Target, a DUF5658 domain-containing protein: MVELIRIGITVVLTTQASYFAAMILVYESMMDWYEWSTFPDPENIFEKTVNVVTASFIGVAYWAGLRVKKRNWFMKRVYLVGYLSVYTIFATIVYNILYSFVKFLGRTFGWS

Starting antibody Fv (heavy chain H: and light chain L:, each numbered sequentially; target residues carry no prefix): VH: EVQLVESGGGLVQPGGSLRLSCAASGFDADDDYVHWVRQAPGKGLEWVASINTYADRTSYADSVKGRFTISADTSKNTAYLQMNSLRAEDTAVYYCARRPFYFLEYLYDPPRTDYWGQGTLVTVSS VL: DIQMTQSPSSLSASVGDRVTITCRASQSFFTSSAWYQQKPGKAPKLLIYSASTLQSGVPSRFSGSRSGTDFTLTISSLQPEDFATYYCQQYNPRYWTFGQGTKVEIK

Predicted starting complex, target first:
């Protein structure tokens, strides 16, 4: 149980970082991919769920992409590397906190 | 206040060229596309083309692909539609339009609105 | 490519009538639905977005619904100012697609 939850946390955080790295290489394609993978005005609970799931995996990277949209080609990459660096630091902190909490819950409720 | 003003319409012979302009003011959105939509006399609306306002992503309807080129000058907040090899069936009122999107709208449903220009008439005839 | 089929192409109705316009899309994944009203010589006006959400300032007699790829616009009690042409739309930020239009005329 605890290891499955740790792996799940790792997958979510790593997918975000991978999308970030891809965006540094092919900015326009990754921005297009997000827009084609979400509903602009969700009309039911399924569509809202799709948007929330997509944002959980790659939404931070998409947000960073929006912050640099006015920059030229080179400065886009410079700023995105900066955002990725900040994300990596923050993700590492969040991972350690969540994993410690999951280990605590596992001991308390007898999960393995 | 957001305003869209089209210009550059007129009479042109088949095979000729025109450049339409869409001057915009008053907004900055996360997803900020300018769309061109045309309407032939007595006919319905037909989407023509779109561009991201920072001029890095363009899209065209199949009916105009290869003949029309959409572009933007972000310093002037103006989008352009260069229409080449014009045909009689391109005769229409051309509107520019924008529907701003923000990142947070993918997570909640804020009020939405459109901005449309008044239209500019393009007539292609001998 | 999304294909939009709107019906009827025209209709005649009296003030106070209930009017229903139907639109069918060939697909609806990763797009949203809207309805427009257009009067002669004017730019189109957005009535409904997100299939059923009324735009600010639109009278409550207008309503929209969606079932799968079928979309409907309903005017519960037609008023003199509602005689116009109505268009359905499928949209995302980059691409728009319009139906053929429905002209609502006075009987």
């Amino acid at each position: 149980m605890v290891e499955l939850i740790r792996i799940g946390i790792t997958v979510v955080l790593t997918t975000q970082a991978s999308y970030f790295a891809a965006m540094i290489l092919v900015y326009e394609s990754m921005m297009d991919w997000y827009e084609w993978s979400t509903f602009p005005d969700p009309e039911n609970i399924f569509e809202k769920t799709v948007n929330v799931v997509t944002a959980s995996f790659i939404g931070v990277a998409y947000w960073a992409g929006l912050r640099v949209k006015k920059r030229n080609w080179f400065m886009k990459r410079v700023y995105l590397v900066g955002y990725l660096s900040v994300y990596t630091i923050f993700a590492t902190i969040v991972y350690n906190i969540l994993y410690s909490f999951v280990k605590f819950l596992g001991r308390t409720f007898g999960w393995s | 206040e957001v305003q869209l003003v089209e210009s550059g319409g007129g009479l042109v012979q088949p095979g000729g060229s025109l450049r339409l302009s869409c001057a915009a003011s008053g907004f900055d959105a996360d997803d900020d596309y300018v769309h061109w939509v045309r309407q032939a006399p007595g006919k319905g609306l037909e989407w023509v083309a779109s561009i991201n306002t920072y001029a890095d992503r363009t899209s065209y309807a199949d009916s105009v692909k290869g003949r029309f080129t959409i572009s933007a000058d972000t310093s002037k907040n103006t989008a352009y539609l260069q229409m080449n090899s014009l045909r009689a069936e391109d005769t229409a009122v051309y509107y520019c339009a924008r529907r701003p999107f923000y990142f947070l709208e993918y997570l909640y449903d804020p009020p939405r609105t459109d901005y449309w220009g008044q239209g500019t008439l393009v007539t292609v005839s001998s | 490519d999304i294909q939009m089929t709107q019906s009827p192409s025209s209709l005649s109705a009296s003030v106070g009538d209930r009017v229903t316009i139907t639109c069918r899309a060939s697909q609806s994944f990763f797009t949203s639905s809207a309805w427009y009203q257009q009067k002669p010589g004017k730019a189109p006006k957005l009535l409904i977005y997100s299939a059923s959400t009324l735009q600010s300032g639109v009278p409550s007699r207008f309503s929209g619904s969606r079932s799968g790829t079928d979309f409907t616009l309903t005017i519960s009690s037609l008023q003199p100012e509602d005689f116009a042409t109505y268009y359905c739309q499928q949209y995302n930020p980059r691409y728009w697609t319009f139906g053929q239009g429905t002209k609502v005329e006075i009987k």

All structures were predicted, and each effect came from comparing computed interfaces, with nothing measured.

Mutant L:F30V, predicted affinity: up. In CDR-L1, L:Phe30 had lain against target Trp36, Ser37, Thr38 and Phe39, whereas the smaller valine reached only Phe39. Framework residue L:Arg66 also stopped packing against Glu43. These losses did not explain the gain. The mutant became the parent sequence.

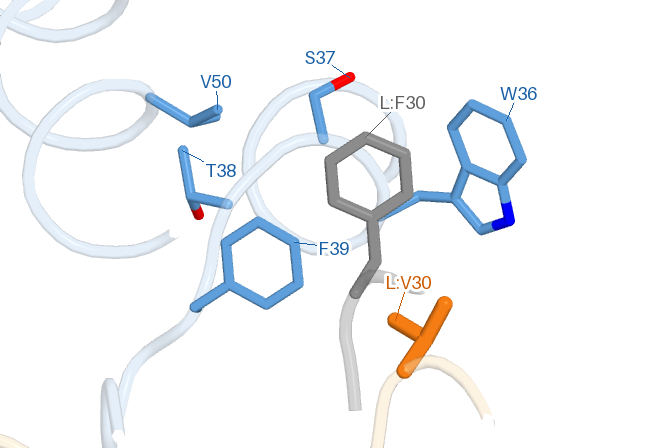
L:F30V, with the old side chain in gray, the new one in orange, and target Trp36, Ser37, Thr38, Phe39 and Val50 in blue. Here and below, any dashes link polar atoms that lie close in one sampled model; the text follows the consensus of the predictions, so the two can differ.

In the H:Y106F mutant, predicted recognition of the target was poorer than in the parent sequence. Without its hydroxyl, this CDR-H3 ring kept Asn51 and added Val52. The pose shifted, and L:Ser50 gained hydrogen bonds to the backbone of Asp41 and Pro42. The contacts looked favorable and left the decline unexplained. The edit was not kept.

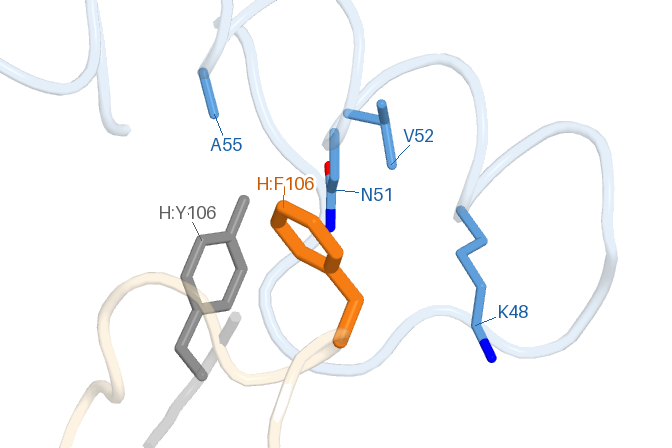
H:Y106F near target Lys48, Asn51, Val52 and Ala55, with the old binder laid onto the new pose.

Introducing H:R112Y gave much looser modelled binding. H:Arg112 in CDR-H3 had formed a salt bridge with Asp41 in a target loop. Tyrosine found no stable partner, and H:Phe101 came away from Pro40. A neutral ring probably could not replace a positive charge beside that carboxylate, and the arginine stayed.

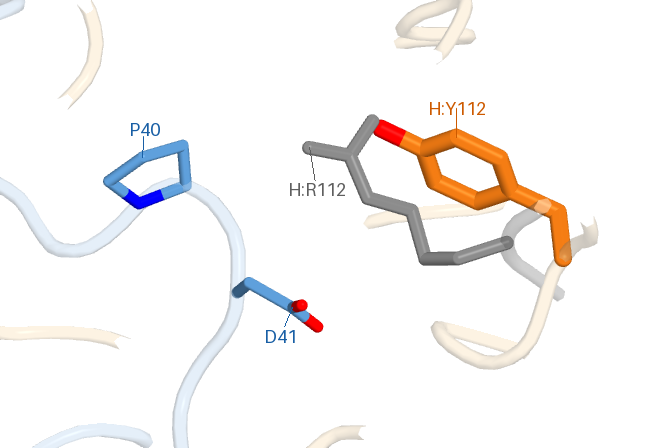
H:R112Y beside target Pro40 and Asp41.

The computed estimate was that L:Y91P weakened binding. In CDR-L3, L:Tyr91 had rested against Asp41 and hydrogen-bonded to it, while proline only grazed it. L:Ser32 lost its bond to the Asp41 backbone and H:Phe101 lost Pro40, although H:Tyr54 traded Lys70 for Tyr27, Met31 and Glu35. Removing the ring and constraining the backbone may have loosened the hold on the target loop. The edit was dropped.

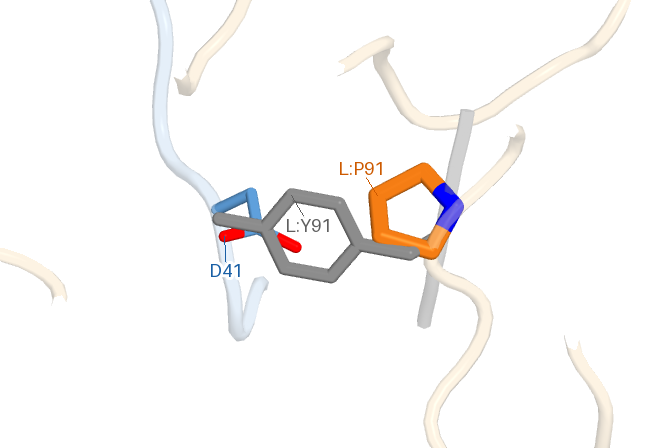
L:Y91P beside target Asp41.

H:A29N: predicted binding deteriorated versus the parent sequence. H:Ala29 in CDR-H1 had hydrogen-bonded to Lys69 through its backbone, and asparagine held no lasting contact. The pose shifted, with H:Asp32 pairing with Lys69 and H:Asp30 leaving Leu66. Since the lost bond came from the main chain, the larger side chain perhaps acted by repositioning the loop. Alanine was retained.

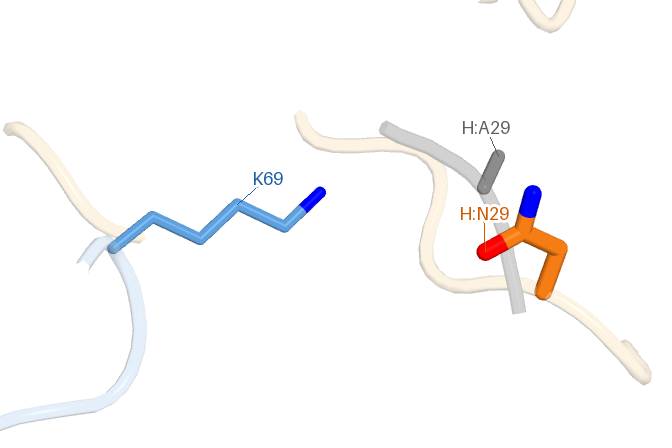
H:A29N beside target Lys69.

With L:S32Y, the binder was expected to bind the target far less tightly. L:Ser32 in CDR-L1 had hydrogen-bonded to the backbone of Asp41. The mutant could not be placed reliably on the target, so its contacts were unknown. A bulky ring may simply not have fitted where serine approached the main chain. The parent sequence stood.

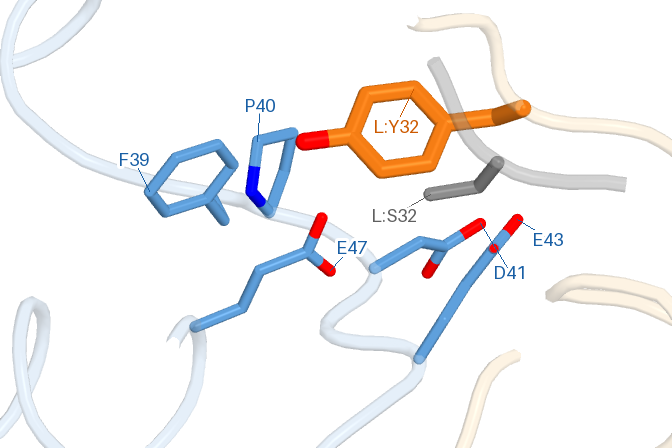
L:S32Y with target Phe39, Pro40, Asp41, Glu43 and Glu47.

Mutant H:Y54F/H:Y106E, predicted affinity: down. In CDR-H2, H:Phe54 kept the tyrosine's contact with Lys69 but lost Lys70. H:Glu106 still met Asn51, now with a hydrogen bond, and also reached Pro42 and Lys48. The lost packing or the cost of partly burying a carboxylate could have outweighed those additions, but the edits were not separated. Neither was kept.

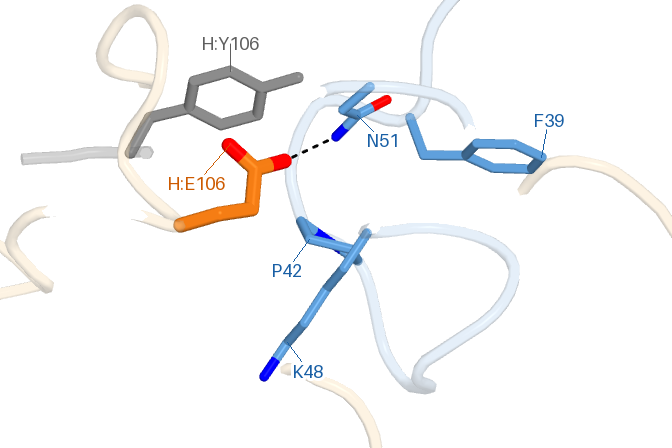
H:Y106E near target Phe39, Pro42, Lys48 and Asn51, with the old binder laid onto the new pose.

In the H:L104K mutant, modelled recognition was far poorer than in the parent sequence. H:Leu104 in CDR-H3 had leaned on Trp63 in a target helix, and lysine made no steady contact. H:Tyr106 also lost Asn51, while L:Arg66 gained a salt bridge to Glu47. A charged side chain probably suited the tryptophan's nonpolar surface poorly, so leucine stayed.

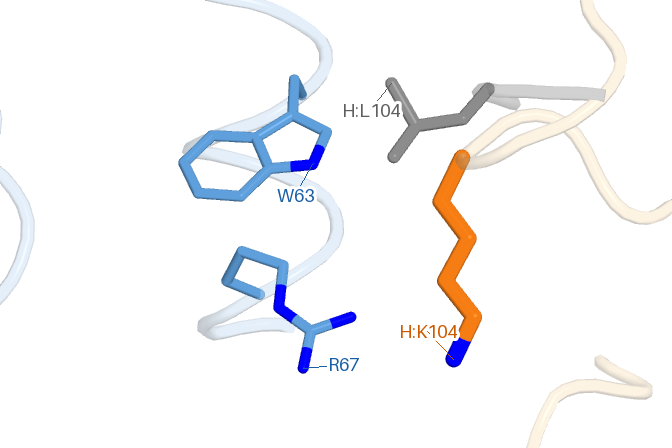
H:L104K near target Trp63 and Arg67.

Introducing H:Y106F/L:V30F gave tighter predicted binding. The restored L:Phe30 again spanned Trp36 through Phe39, and H:Phe106 touched Pro42 and Val52 as well as Asn51. Elsewhere, H:Phe103 lost Tyr34, and H:Asp56 and H:Glu105 moved near the like charges of Glu28 and Asp41, respectively.

This mutant differed from the start only by H:Y106F, so that edit helped alongside L:Phe30 although it had hurt alongside L:Val30. The two rings may have worked together to hold the nonpolar parts of the target loop. The mutant became the parent sequence.

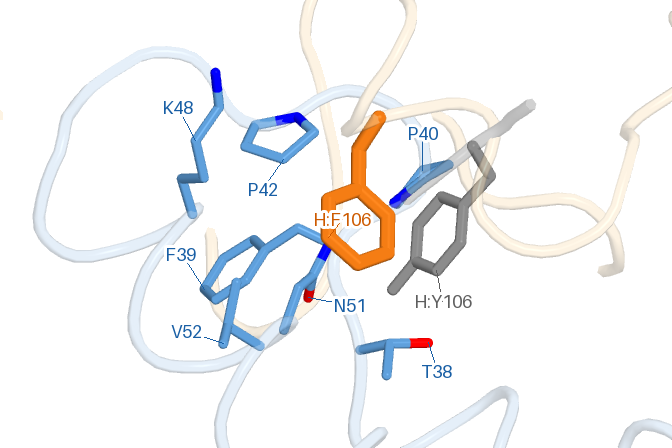
H:Y106F among target Thr38, Phe39, Pro40, Pro42, Lys48, Asn51 and Val52.

The computed estimate was that L:T31I/L:A51M greatly weakened binding. L:Ile31 in CDR-L1 only brushed Phe39 and Pro40, as threonine had, and L:Met51 in CDR-L2 sat against Glu43, as alanine had. Such similar contacts did not account for the size of the loss. Extra nonpolar bulk near an acidic loop was one possible cause, but neither edit could be singled out. Both were discarded.

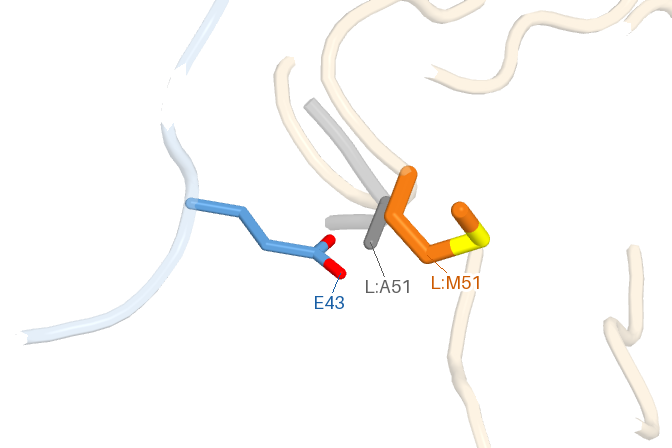
L:A51M beside target Glu43.

L:F29L/L:F30L: modelled binding deteriorated versus the parent sequence. L:Leu29 remained at the fringe of Phe39, while L:Leu30 kept Phe39 but gave up Trp36, Ser37 and Thr38. Farther away, H:Ala29 lost its bond to Lys69 and H:Asp30 its salt bridge to Arg67, though H:Asp32 paired with Lys69. The result fitted a preference for L:Phe30 when H:Phe106 was present, without isolating it. Both phenylalanines in CDR-L1 stayed.

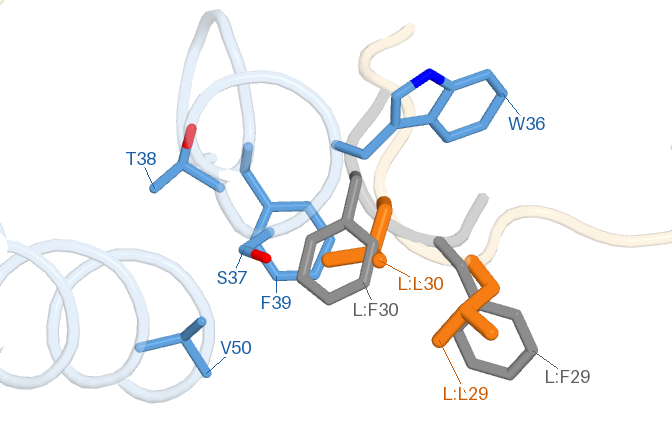
L:F29L/L:F30L near target Trp36, Ser37, Thr38, Phe39 and Val50.

With L:P93Y/L:R94K, the binder was expected to bind the target more tightly. In CDR-L3, L:Tyr93 kept the proline's contact with Pro40 and extended to Glu35. L:Lys94 preserved the arginine's salt bridge to Asp32 and added packing against Trp36. H:Asp56 also drew away from Glu28. Broader coverage of the helix with the charge pair intact was a plausible reason, though each edit's share was unknown. Both entered the parent sequence.

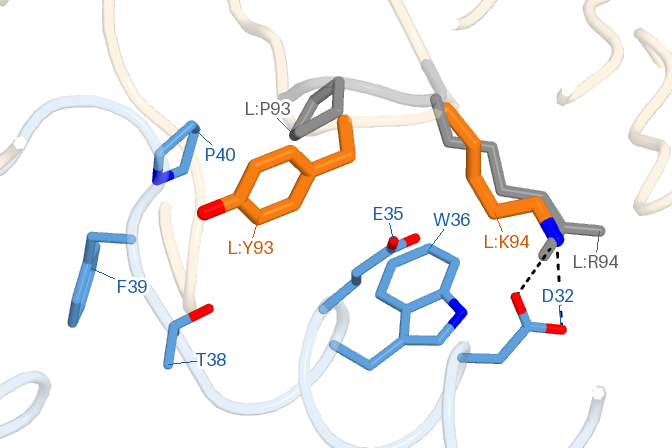
L:P93Y/L:R94K near target Asp32, Glu35, Trp36 and Pro40.

Mutant H:F103G/L:Y91A, predicted affinity: sharply down. H:Phe103 in CDR-H3 had nestled against Gly59, Tyr62, Trp63 and Leu66, whereas glycine offered only a backbone hydrogen bond to Tyr34. L:Ala91 lost the tyrosine's hold on Pro40 and Asp41, and the pose shifted. Stripping rings from separate patches probably removed too much packing, though the loss could not be apportioned. Neither edit was kept.

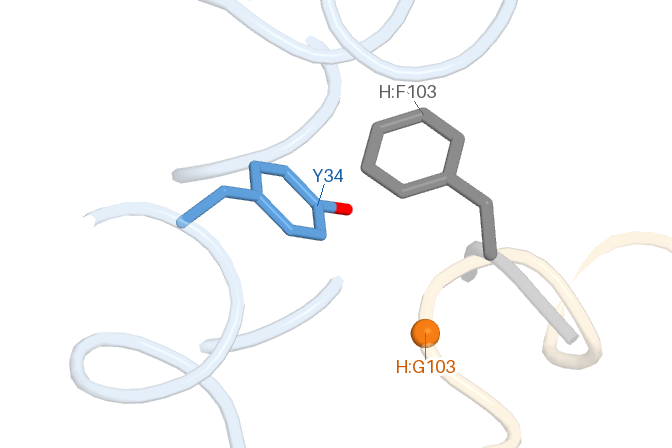
H:F103G near target Tyr34, with the old binder laid onto the new pose.

In the H:D30W/H:R57H mutant, predicted recognition was poorer than in the parent sequence. H:Asp30 in CDR-H1 had touched Leu66, paired with Arg67 and bonded through its backbone to Lys69, and tryptophan kept none of this. H:Arg57 in CDR-H2 had lain along Glu28 and Met31 and formed salt bridges with Asp32 and Glu35, while histidine scarcely reached Asp32. Each edit removed a complementary charge, so either could have contributed. Both were dropped.

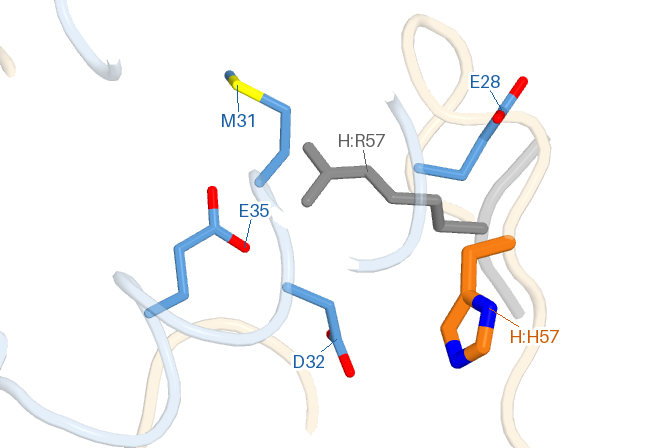
H:R57H near target Glu28, Met31, Asp32 and Glu35.

Introducing H:F101S/L:Y91H left modelled binding about steady. H:Ser101 in CDR-H3 lost the phenylalanine's contact with Pro40. L:His91 still lay against Pro40 but no longer touched or hydrogen-bonded to Asp41, and H:Asp109 lost its salt bridge to Lys48. Set beside the proline and alanine mutants, this suggested that the ring of L:Tyr91 mattered more than its hydroxyl. The parent sequence was unchanged.

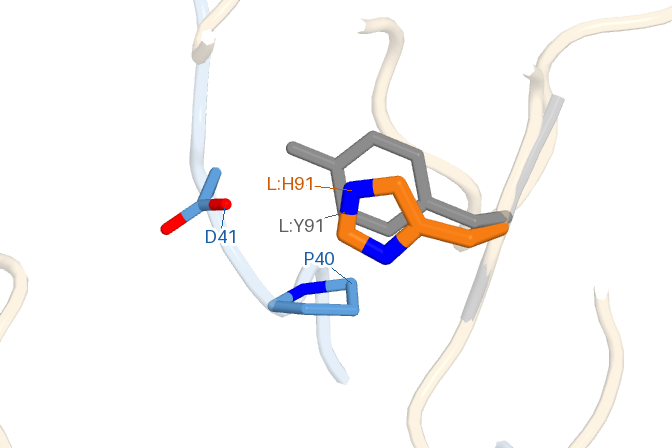
L:Y91H beside target Pro40 and Asp41.

The computed estimate was that H:F103Y left binding essentially unchanged. Tyrosine occupied the same patch of Gly59, Tyr62, Trp63 and Leu66 and added a hydrogen bond to the Gly59 backbone. That bond may only have repaid the cost of taking a hydroxyl out of water. Phenylalanine was retained.

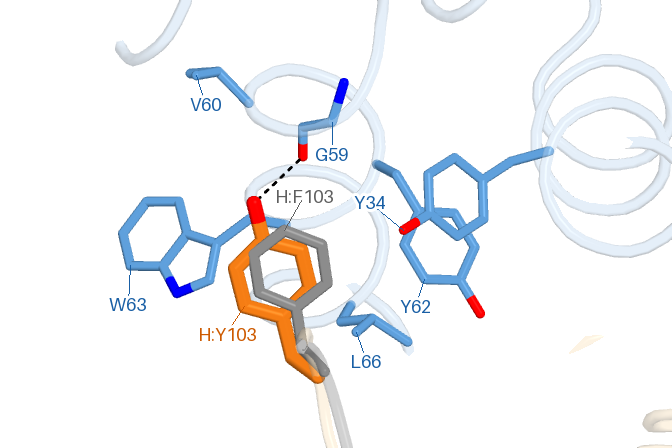
H:F103Y among target Tyr34, Gly59, Tyr62, Trp63 and Leu66.

L:S32M: predicted binding deteriorated versus the parent sequence. Methionine kept Pro40 and Asp41 and reached Phe39 and Glu47, but forfeited the serine's hydrogen bond to the Asp41 backbone. L:Ser33 also lost its bonds to Glu43, and L:Ser50 its bond to the Pro42 backbone. Together with the tyrosine mutant, this suggested that bulk here disrupted a close polar fit. Serine stayed.

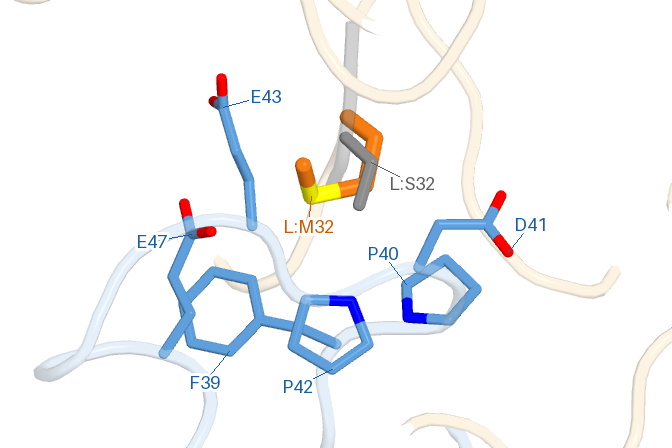
L:S32M with target Phe39, Pro40, Asp41, Pro42, Glu43 and Glu47.

The best design overall was H:Y106F/L:P93Y/L:R94K, with the early L:F30V edit reversed. Its interface was modelled with confidence, and it was predicted to bind far better than the start.

Final sequence: VH: EVQLVESGGGLVQPGGSLRLSCAASGFDADDDYVHWVRQAPGKGLEWVASINTYADRTSYADSVKGRFTISADTSKNTAYLQMNSLRAEDTAVYYCARRPFYFLEFLYDPPRTDYWGQGTLVTVSS VL: DIQMTQSPSSLSASVGDRVTITCRASQSFFTSSAWYQQKPGKAPKLLIYSASTLQSGVPSRFSGSRSGTDFTLTISSLQPEDFATYYCQQYNYKYWTFGQGTKVEIK

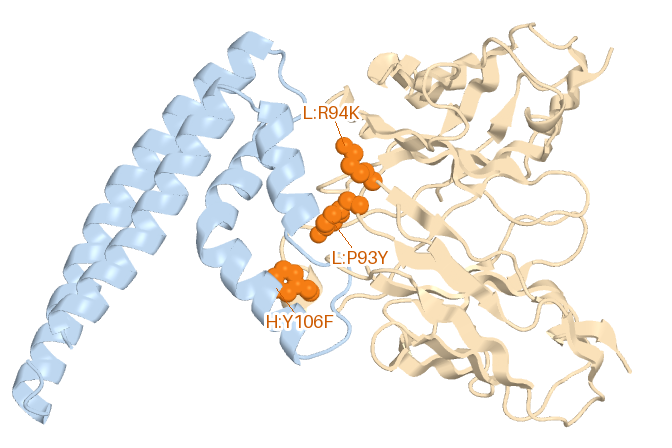
The final complex, with the target in pale blue, the binder in pale orange, and the side chains changed by H:Y106F/L:P93Y/L:R94K as orange spheres.

The predictions favored a close hold on the target loop from Thr38 to Glu43. That meant a positive H:Arg112 opposite Asp41, a small hydrogen-bonding L:Ser32 against the backbone, and a ring at L:91, where histidine was tolerated alongside H:F101S. H:Phe106 was preferred when paired with L:Phe30, but not with L:Val30.

On the helix from Gly59 to Leu66, the predictions favored phenylalanine or tyrosine at H:103 and nonpolar leucine at H:104. The acidic helix around Asp32 and Glu35 suited positive H:Arg57 and L:Lys94, with aromatic L:Tyr93 beside them. The basic patch at Arg67 and Lys69 suited acidic H:Asp30 next to small H:Ala29. Several of these preferences rested on paired edits. The changes to avoid were bulk at L:32, lysine at H:104, proline at L:91, enlarging L:31 and L:51 together, stripping the rings from H:103 and L:91, and removing the matched charges of H:Arg112 or of H:Asp30 and H:Arg57.